Mutational refinement of a nanobody against a HigA family antidote protein

The target is a HigA family addiction module antidote protein from Eubacteriales.

Target sequence: MMDLEPISPGEILQEEFLNPLNITAYRLAKEIHIPQSRISDILSGKRGITADTAMRFAMYFGTTPQFWLNIQNQYDLDMLKVSGKIVNMSDIRPYNLMQG

Starting nanobody sequence: QWQLVESGGGLVQAGGSLRLSCTASGFDFRFYVIGWYRQTAGNEREWVAFILLARKSEYADSVKGRFTISRDNAKNTVYLQMNSLKPEDTAVYYCAARDFASFSYFRLKFDYWGQGTPVTVSS

Predicted complex (target, then binder):
């Protein structure tokens, strides 16, 4: 069966966009008008993708901004599962919606 | 209308090779994860491989080292190169697609499926 680890948005950016397109982090930062340190932080996983960055990536790569935001959201959820932090939430009981 | 169409299946002797193709129409293939599954009669579909948007791929343990998945986004096509085929590789092979933005490594689930291409490996 599959035993996979979540891929960060930075890794997706590097391996599935920048590398195949022969675009450097420097060129990306320059062309979307943000500091190179923001791109470097995203690539290293120090910074998540925000709405502003998602919009700039969308305009540059021809995606929707939701594409990047959804990747970030799915990664964050997957990392909760990998980290075991969900065990710390085990005492949360569902609200009984039938009561209203 | 969207379609996924598999081709390249057939009869091959053990130790031989086949290359399956999966061609998409009716949607933008570039932003979909593409997977291959296989199914024998009376059994559930078994995951074989998937490939992300460009090149990153994963394989089931039973096919690692023998099968290679690749994609050509300009042709809306994914390939499965199957080498060193064994009789247990006999199955109907299905291509499947999932929007990458909703893809989860914990739960491998695909939304769109082809009709399948049969592969028979004789001993």
């Amino acid at each position: 069966m599959m035993d996979l680890e979540p891929i960060s948005p930075g890794e997706i950016l590097q391996e599935e966009f920048l590398n195949p397109l022969n675009i450097t982090a420097y060129r990306l930062a320059k062309e979307i008008h943000i500091p190179q340190s923001r791109i470097s932080d995203i690539l290293s996983g120090k910074r998540g993708i925000t709405a502003d960055t998602a919009m700039r990536f969308a305009m540059y790569f021809g995606t929707t901004p939701q594409f990047w935001l959804n990747i970030q959201n799915q990664y964050d959820l997957d990392m909760l599962k990998v980290s075991g932090k969900i065990v710390n939430m085990s005492d949360i009981r569902p609200y009984n919606l039938m009561q209203g | 209308q969207w379609q996924l169409v598999e081709s390249g299946g057939g009869l091959v002797q053990a130790g031989g090779s086949l290359r399956l193709s999966c061609t998409a129409s009716g949607f933008d293939f570039r932003f979909y994860v593409i997977g291959w599954y296989r199914q024998t009669a009376g059994n559930e579909r078994e995951w074989v491989a998937f490939i992300l948007l460009a090149r990153k791929s994963e394989y089931a343990d039973s096919v690692k080292g023998r099968f290679t998945i690749s994609r050509d986004n300009a042709k809306n096509t994914v390939y499965l190169q199957m080498n060193s085929l064994k009789p247990e590789d006999t199955a109907v092979y299905y291509c499947a697609a999932r929007d990458f933005a909703s893809f989860s490594y914990f739960r491998l689930k695909f939304d769109y499926w082809g009709q399948g291409t049969p592969v028979t490996v004789s001993s």

All structures and binding effects described here are computed, and only experiments could confirm them.

The first step makes the nanobody mutations Leu52→Gly/Ser102→Arg, which are predicted to be harmful. In the starting design, Leu52 of CDR2 grazes the target's Ile7, Ile12 and Glu16, while Ser102 of CDR3 just reaches target Gln74. Glycine may loosen its loop and arginine may crowd the interface, but the variant cannot be placed reliably, so its contacts are unknown. The starting design remains the running best.

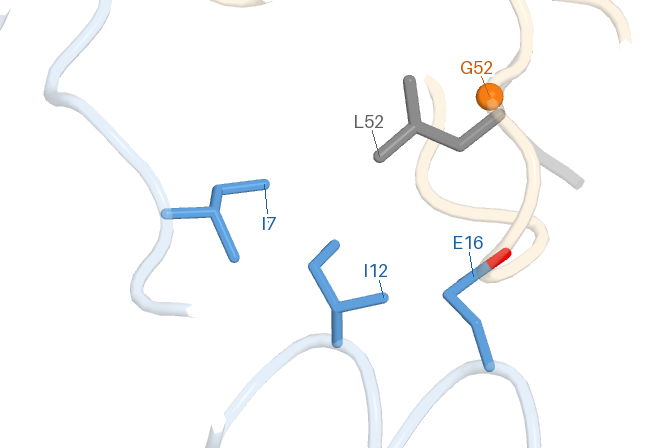
Leu52→Gly is overlaid on the earlier pose near target Ile7, Ile12 and Glu16, with the old side chain gray, the new one orange and target residues blue. Dashes in these pictures mark polar contacts in a single prediction; the text goes by what most predictions agree on, which may be fewer bonds.

Step two, Phe31→Ala/Glu58→Leu/Leu108→Phe, comes out behind in the prediction. Phe31 of CDR1 rests against target Thr63 and Phe67, while the binder's Glu58 and Leu108 meet target Leu4 and Met2, respectively. No dependable arrangement emerges for the variant. Losing the aromatic contact at position 31 is a plausible cost, though the other mutations could contribute.

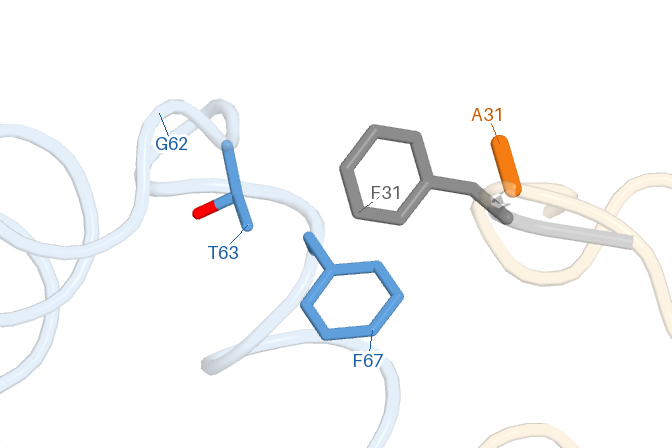
Phe31→Ala is superimposed on the earlier pose beside target Gly62, Thr63 and Phe67.

In step three, the CDR2 mutations Leu52→Ile/Arg55→Glu/Lys56→Asn are expected to hurt. Lys56 lies against target Ile7 and makes a backbone hydrogen bond to target Glu16, while Arg55 skims a target stretch that includes Glu15 and Glu16. The new contacts are uncertain, but removing two positive charges and adding a negative one probably suits this acidic patch poorly.

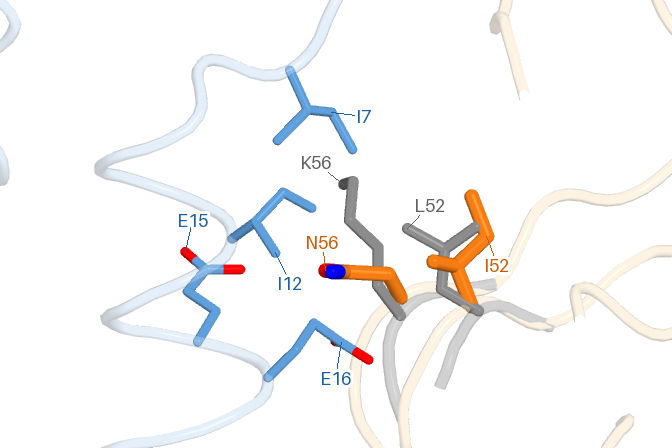
Lys56→Asn/Leu52→Ile is overlaid on the earlier pose with target Ile7, Ile12, Glu15 and Glu16.

Step four introduces Leu53→Met/Arg55→Asn and underperforms in silico. Leu53 of CDR2 nestles against target Phe17 and Phe67 and forms a backbone hydrogen bond to target Glu16. Methionine is hydrophobic too but more flexible, and asparagine removes a positive charge near the target's glutamates. Either could matter, and the variant's placement is too doubtful to distinguish them.

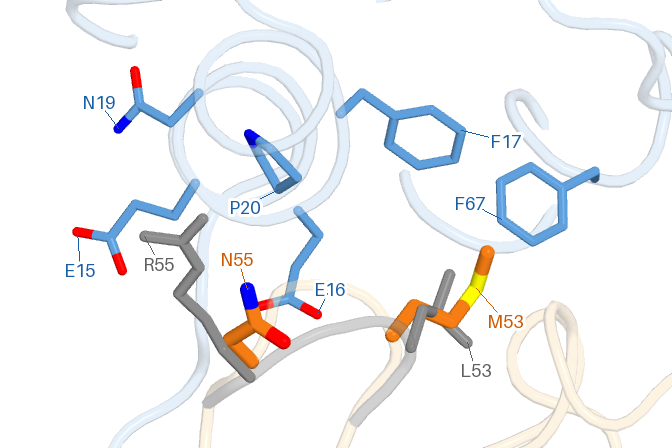
Leu53→Met/Arg55→Asn appears on the earlier pose near target Glu15, Glu16, Phe17 and Phe67.

Leu53→Thr, made alone in step five, is predicted to destabilize the complex. Threonine is shorter and more polar than leucine, so in the starting arrangement it would probably cover target Phe17 and Phe67 less well. No convincing alternative fit appears in this background.

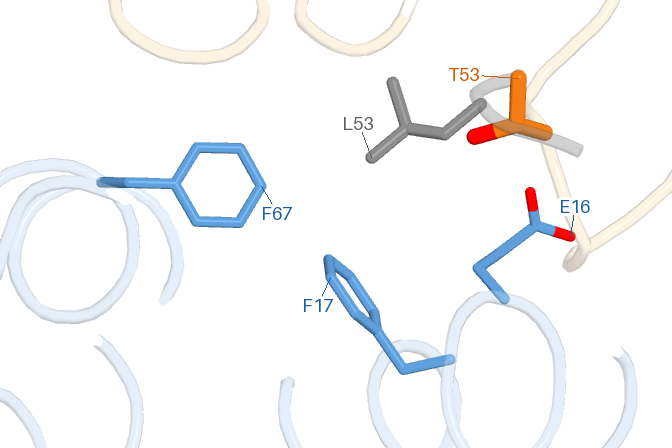
Leu53→Thr is laid onto the earlier pose beside target Glu16, Phe17 and Phe67.

Step six combines Leu53→Lys/Phe100→Trp/Ser104→Thr and falls behind the starting design in the prediction. In CDR3, Phe100 sits against the target's hydrophobic Ile12, Phe67 and Ile71, while Ser104 touches target Gln74 and hydrogen bonds to target Asp78. The variant's geometry is unreliable. A charge beside the target's phenylalanines, a larger ring and an added methyl near a hydrogen bond are all possible causes.

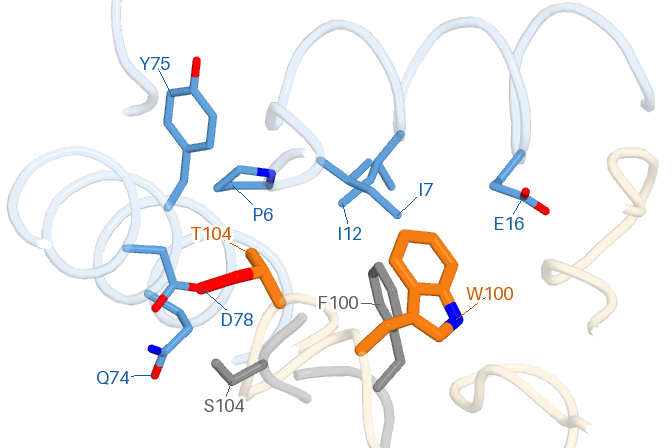
Phe100→Trp/Ser104→Thr is shown with target residues including Ile7, Ile12, Gln74 and Asp78.

For step seven, Glu58→Leu/Ala101→Asn/Ser104→Val, the predicted effect is harmful. Ala101 originally contacts target Phe67, where a larger polar amide may fit badly, and valine lacks the hydroxyl that Ser104 can offer target Asp78. These inferences rest on the old contacts, since the new ones cannot be assigned.

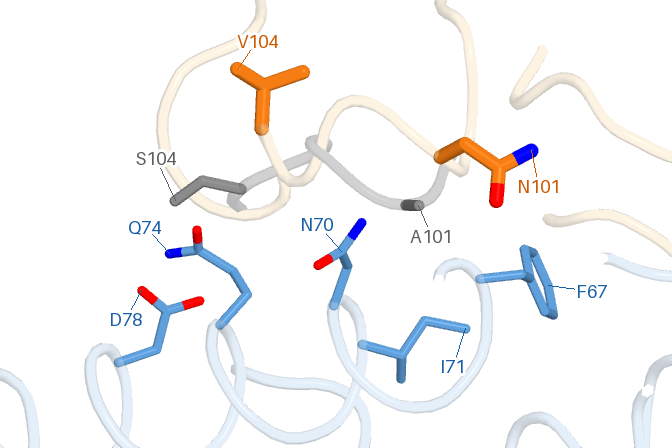
Ala101→Asn/Ser104→Val is shown among target Phe67, Asn70, Ile71, Gln74 and Asp78.

Step eight, Phe100→Tyr/Ala101→Thr/Phe106→Lys, is expected to hurt. Phe106 of CDR3 lies along the target's helical residues Asp78, Lys81 and Val82. Lysine would give up that broad ring surface and bring a like charge near target Lys81. With three mutations and no trustworthy structure, none can be blamed individually.

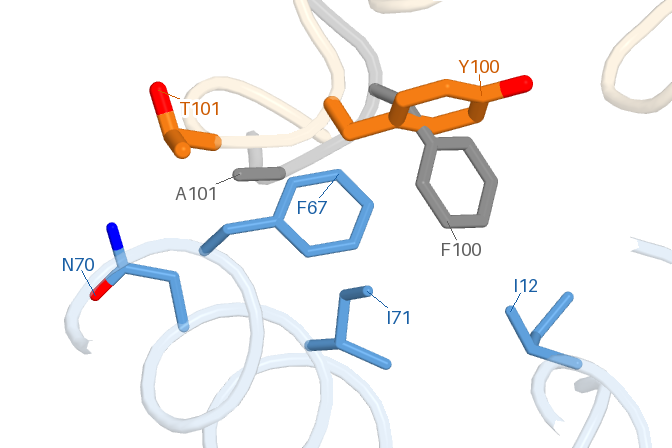
Phe100→Tyr/Ala101→Thr is superimposed on the earlier pose with target Ile12, Phe67, Asn70 and Ile71.

With Leu52→Arg/Phe103→His/Ser104→Gln, step nine underperforms in silico, leaving the starting design as the running best. Leu52 and Phe103 make only glancing contacts, the latter with target Gln74. How the variant sits is unresolved, but arginine may be awkward beside target Ile7 and Ile12, and glutamine may be too long to reproduce the serine's bond to target Asp78.

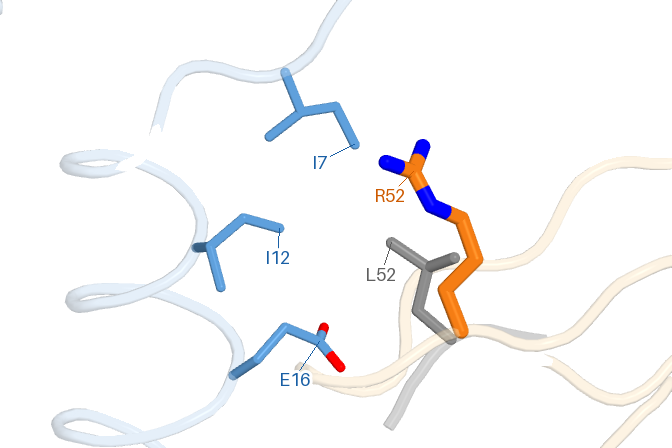
Leu52→Arg is overlaid on the earlier pose near target Ile7, Ile12 and Glu16.

Step ten makes the mutation Lys56→Arg, which is predicted to stabilize the complex. Arginine keeps the contact with target Ile7 and the backbone hydrogen bond to target Glu16, and adds salt bridges to target Glu11 and Glu15. Its broad guanidinium group probably spans the two carboxylates better than lysine's single amine can. Nearby, the binder's Leu52 settles against target Glu16, and its Arg55 against target Pro20. This variant becomes the running best.

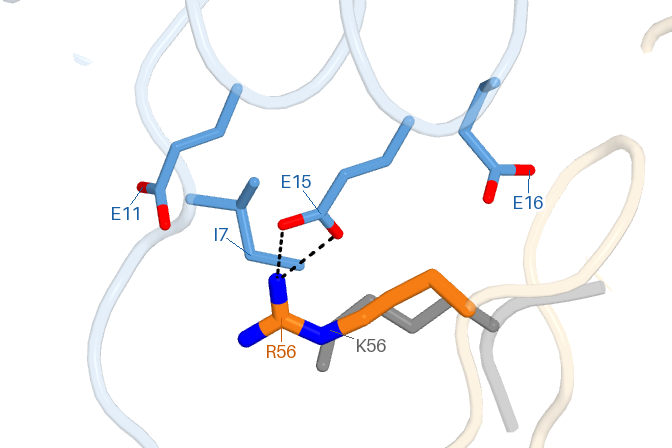
Lys56→Arg is shown with target Ile7, Glu11, Glu15 and Glu16.

Step eleven adds Leu53→Arg/Phe103→Thr/Tyr105→Asn and comes out far behind in the prediction. In the running best, Leu53 covers target Phe17 and Phe67, Tyr105 meets target Pro6 and Ile7, and Phe103 brushes target Gln74 and Asp78. The variant has no well-defined fit, perhaps because so much hydrophobic surface is lost at once.

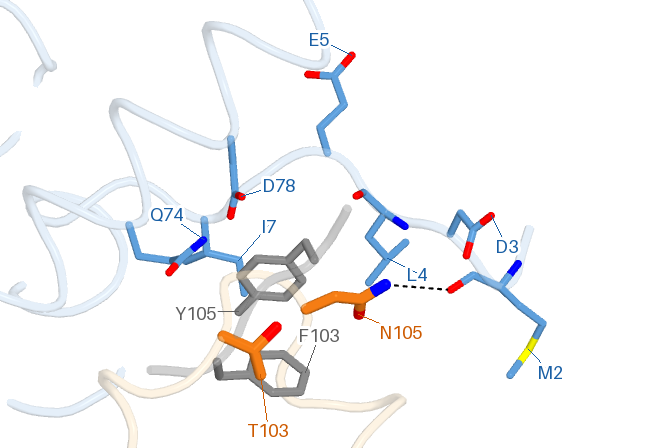
Tyr105→Asn/Phe103→Thr is shown with target residues including Leu4, Ile7, Gln74 and Asp78.

Phe100→Ile/Tyr105→Arg, in step twelve, is predicted to be harmful. Ile100 retains contact with target Ile12 and Phe67 but no longer reaches target Ile71. Arg105 lies along the target's Leu4, Glu5 and Ile7, hydrogen bonds to its Glu5 backbone and forms a salt bridge with its Glu11. Meanwhile, binder Arg55 takes over the bridge to target Glu15 from Arg56, which also loses touch with target Ile7. The added polar contacts apparently do not repay these losses, and the pair is dropped.

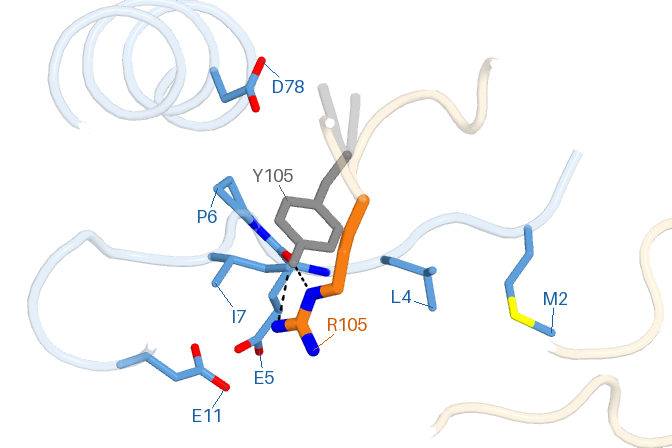
Tyr105→Arg is shown with target residues including Leu4, Glu5, Pro6, Ile7 and Glu11.

In step thirteen, Arg55→Tyr is expected to hurt severely. Arg55 leans on target Pro20 and makes a backbone hydrogen bond to target Glu16. Tyrosine could in principle do both, so these contacts do not explain why the variant lacks a credible placement. The loss of positive charge beside target Glu15 and Glu16, or the bulk of a rigid ring, may be responsible.

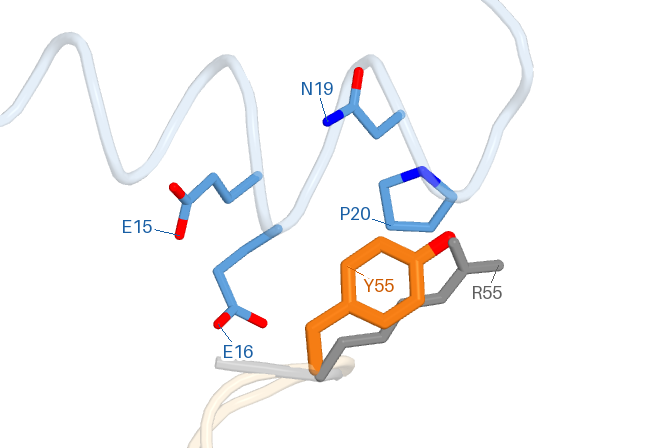
Arg55→Tyr is shown beside target Glu15, Glu16, Asn19 and Pro20.

Step fourteen, Tyr105→Ala/Leu108→Ile, outperforms the running best in silico. Where Tyr105 met target Pro6 and Ile7, Ala105 meets target Leu4 and Ile7. Ile108 contacts target Met2, whereas Leu108 had no consistent partner in the preceding best design. A smaller residue and a differently branched one may let CDR3 fit the target's N-terminal segment more closely, although their contributions are not separated. Both are carried forward with Arg56.

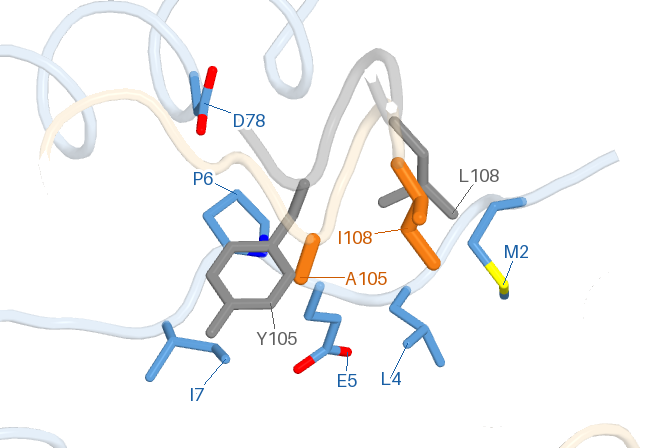
Tyr105→Ala/Leu108→Ile is shown with target residues including Met2, Leu4, Pro6 and Ile7.

Arg55→Met/Ser104→Arg, the fifteenth step, is predicted to destabilize the complex greatly. Beforehand, Arg55 engages target Glu16 and Pro20, and Ser104 hydrogen bonds to target Asp78; afterwards, no contacts can be trusted. Methionine removes a charge near the acidic patch, and although arginine could pair with an aspartate, it may not fit in the space serine occupies.

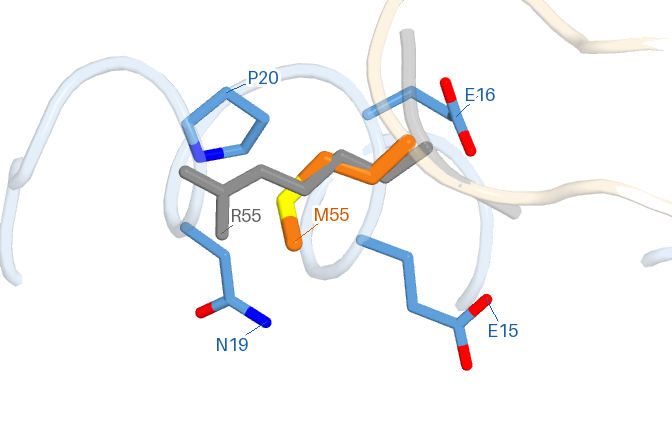
Arg55→Met is shown near target Glu15, Glu16, Asn19 and Pro20.

Step sixteen introduces Phe31→Trp/Phe106→Asp and underperforms by a wide margin in silico. Tryptophan may be too bulky where Phe31 meets target Thr63 and Phe67. Aspartate removes the ring that rests on target Lys81 and Val82, and could be repelled by target Asp78. The modelled complex is too uncertain to decide between these explanations.

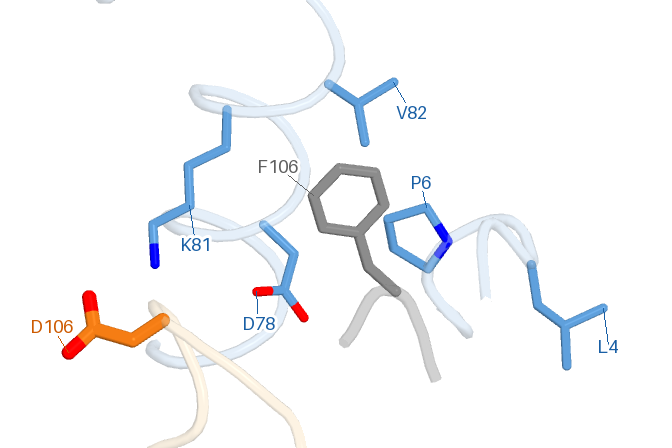
Phe106→Asp is laid onto the earlier pose with target Leu4, Pro6, Asp78, Lys81 and Val82.

In step seventeen, Ala101→Gly/Ile108→Leu comes out behind in the prediction. Position 101 stays at the fringe of the interface, near target Asn70. The restored Leu108 touches target Met1 and Met2, and binder Phe50 also gains contact with that Met2, but Arg56 loses its salt bridge to target Glu15. That loss, or extra loop flexibility from glycine, may outweigh the added packing. Neither mutation is kept.

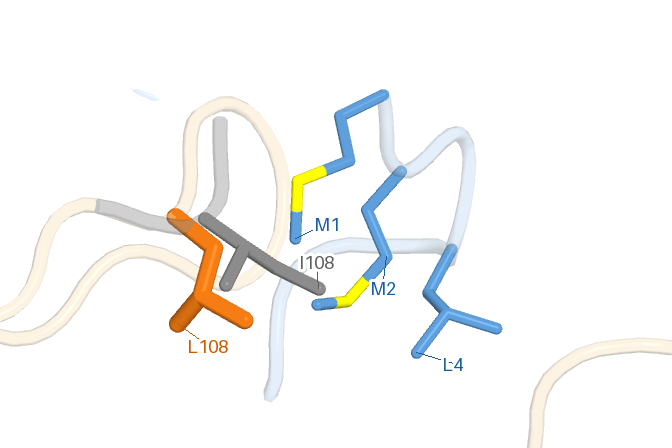
Ile108→Leu is shown beside target Met1, Met2 and Leu4.

Step eighteen, Leu53→Thr/Asp99→Ser/Phe100→Tyr, is predicted to be very helpful. The nanobody shifts on the target. Thr53 gives up leucine's contacts with target Phe67 and Glu16 to lie against target Glu11 and Glu15, hydrogen bonding to Glu11. Tyr100 keeps the target's Ile12, Phe67 and Ile71 and also reaches its Ile7 and Glu16. In CDR1, Arg30 gains contact with target Glu16 and Phe17, and Phe31 with Phe17, while binder Leu52 and Ala54 surrender some packing. Position 99 has no persistent target contact before or after, though removing its negative charge may suit an acidic partner.

Leu53→Thr was unfavorable alone in step five, and Phe100→Tyr belonged to a losing set in step eight. Their value therefore seems to depend on the surrounding sequence and the shifted pose, which gives threonine a polar partner. No single mutation can take the credit, and all three enter the running best.

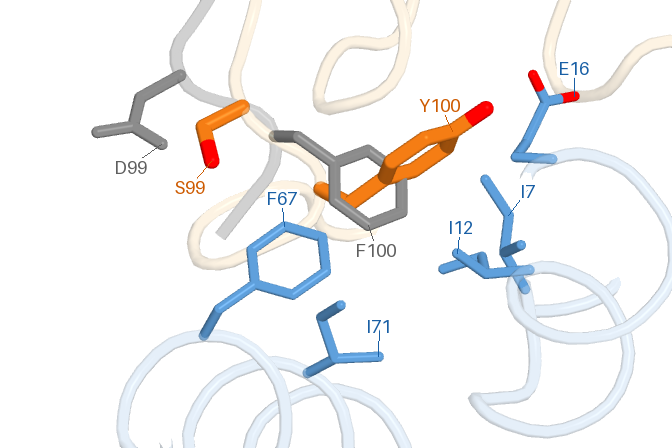
Phe100→Tyr/Asp99→Ser is shown with target Ile7, Ile12, Glu16, Phe67 and Ile71.

Step nineteen makes Tyr32→Ser/Phe106→Leu, which is expected to hurt. Leu106 meets the same target residues as phenylalanine, Asp78, Lys81 and Val82, and position 32 has no stable target contact in either form. Elsewhere, binder Arg30, Phe103 and Ala105 lose their respective contacts with target Phe17, Leu4 and Pro6. One or both aromatic rings may thus help hold the loops in place, and both are retained.

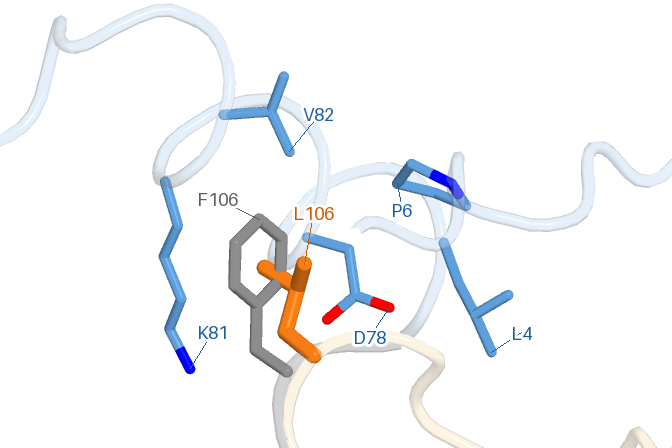
Phe106→Leu is shown with target Leu4, Pro6, Asp78, Lys81 and Val82.

The best design overall is that of step eighteen, carrying Leu53→Thr/Lys56→Arg/Asp99→Ser/Phe100→Tyr/Tyr105→Ala/Leu108→Ile. It comes out far ahead of the starting nanobody in the prediction, although confidence in its modelled interface is only moderate.

Final nanobody sequence: QWQLVESGGGLVQAGGSLRLSCTASGFDFRFYVIGWYRQTAGNEREWVAFILTARRSEYADSVKGRFTISRDNAKNTVYLQMNSLKPEDTAVYYCAARSYASFSAFRIKFDYWGQGTPVTVSS

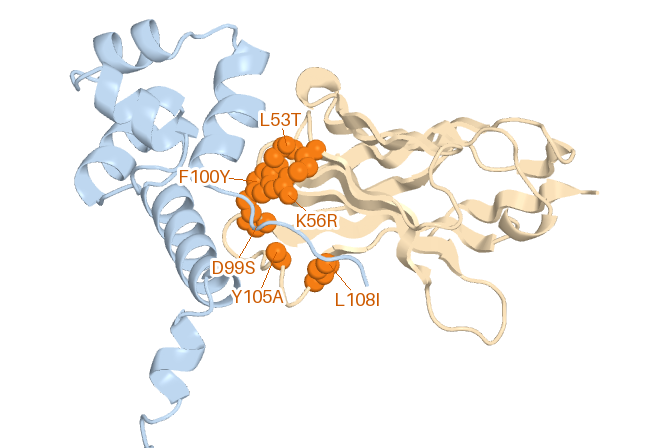
The whole final complex is shown with the target pale blue, the binder pale orange and the side chains that differ from the start as orange spheres.

Against this target, the predictions favor aromatic side chains on the hydrophobic surface and positive charge beside the glutamates. Binder Tyr100 covers the target's Ile7, Ile12, Phe67 and Ile71, Phe31 covers its Phe17, Thr63 and Phe67, and Phe106 rests on its helix at Asp78, Lys81 and Val82. Binder Arg56, Arg55 and framework Arg71 form salt bridges with target Glu11, Glu15 and Glu16, respectively. The case for arginine at positions 55 and 56 is the most direct, because single mutations test both.

Elsewhere the predictions favor smaller residues. Ser104 supplies a compact hydrogen-bonding group for target Asp78, and Thr53 does so for target Glu11, though only in the shifted pose that accompanies Ser99 and Tyr100. Ala105 and Ile108 together suit the target's N-terminal segment around Leu4. The changes to avoid are removing positive charge from CDR2, enlarging Ser104, replacing Leu52, and exchanging Phe31 or Phe106, with the caution that most of these were tested only alongside other mutations.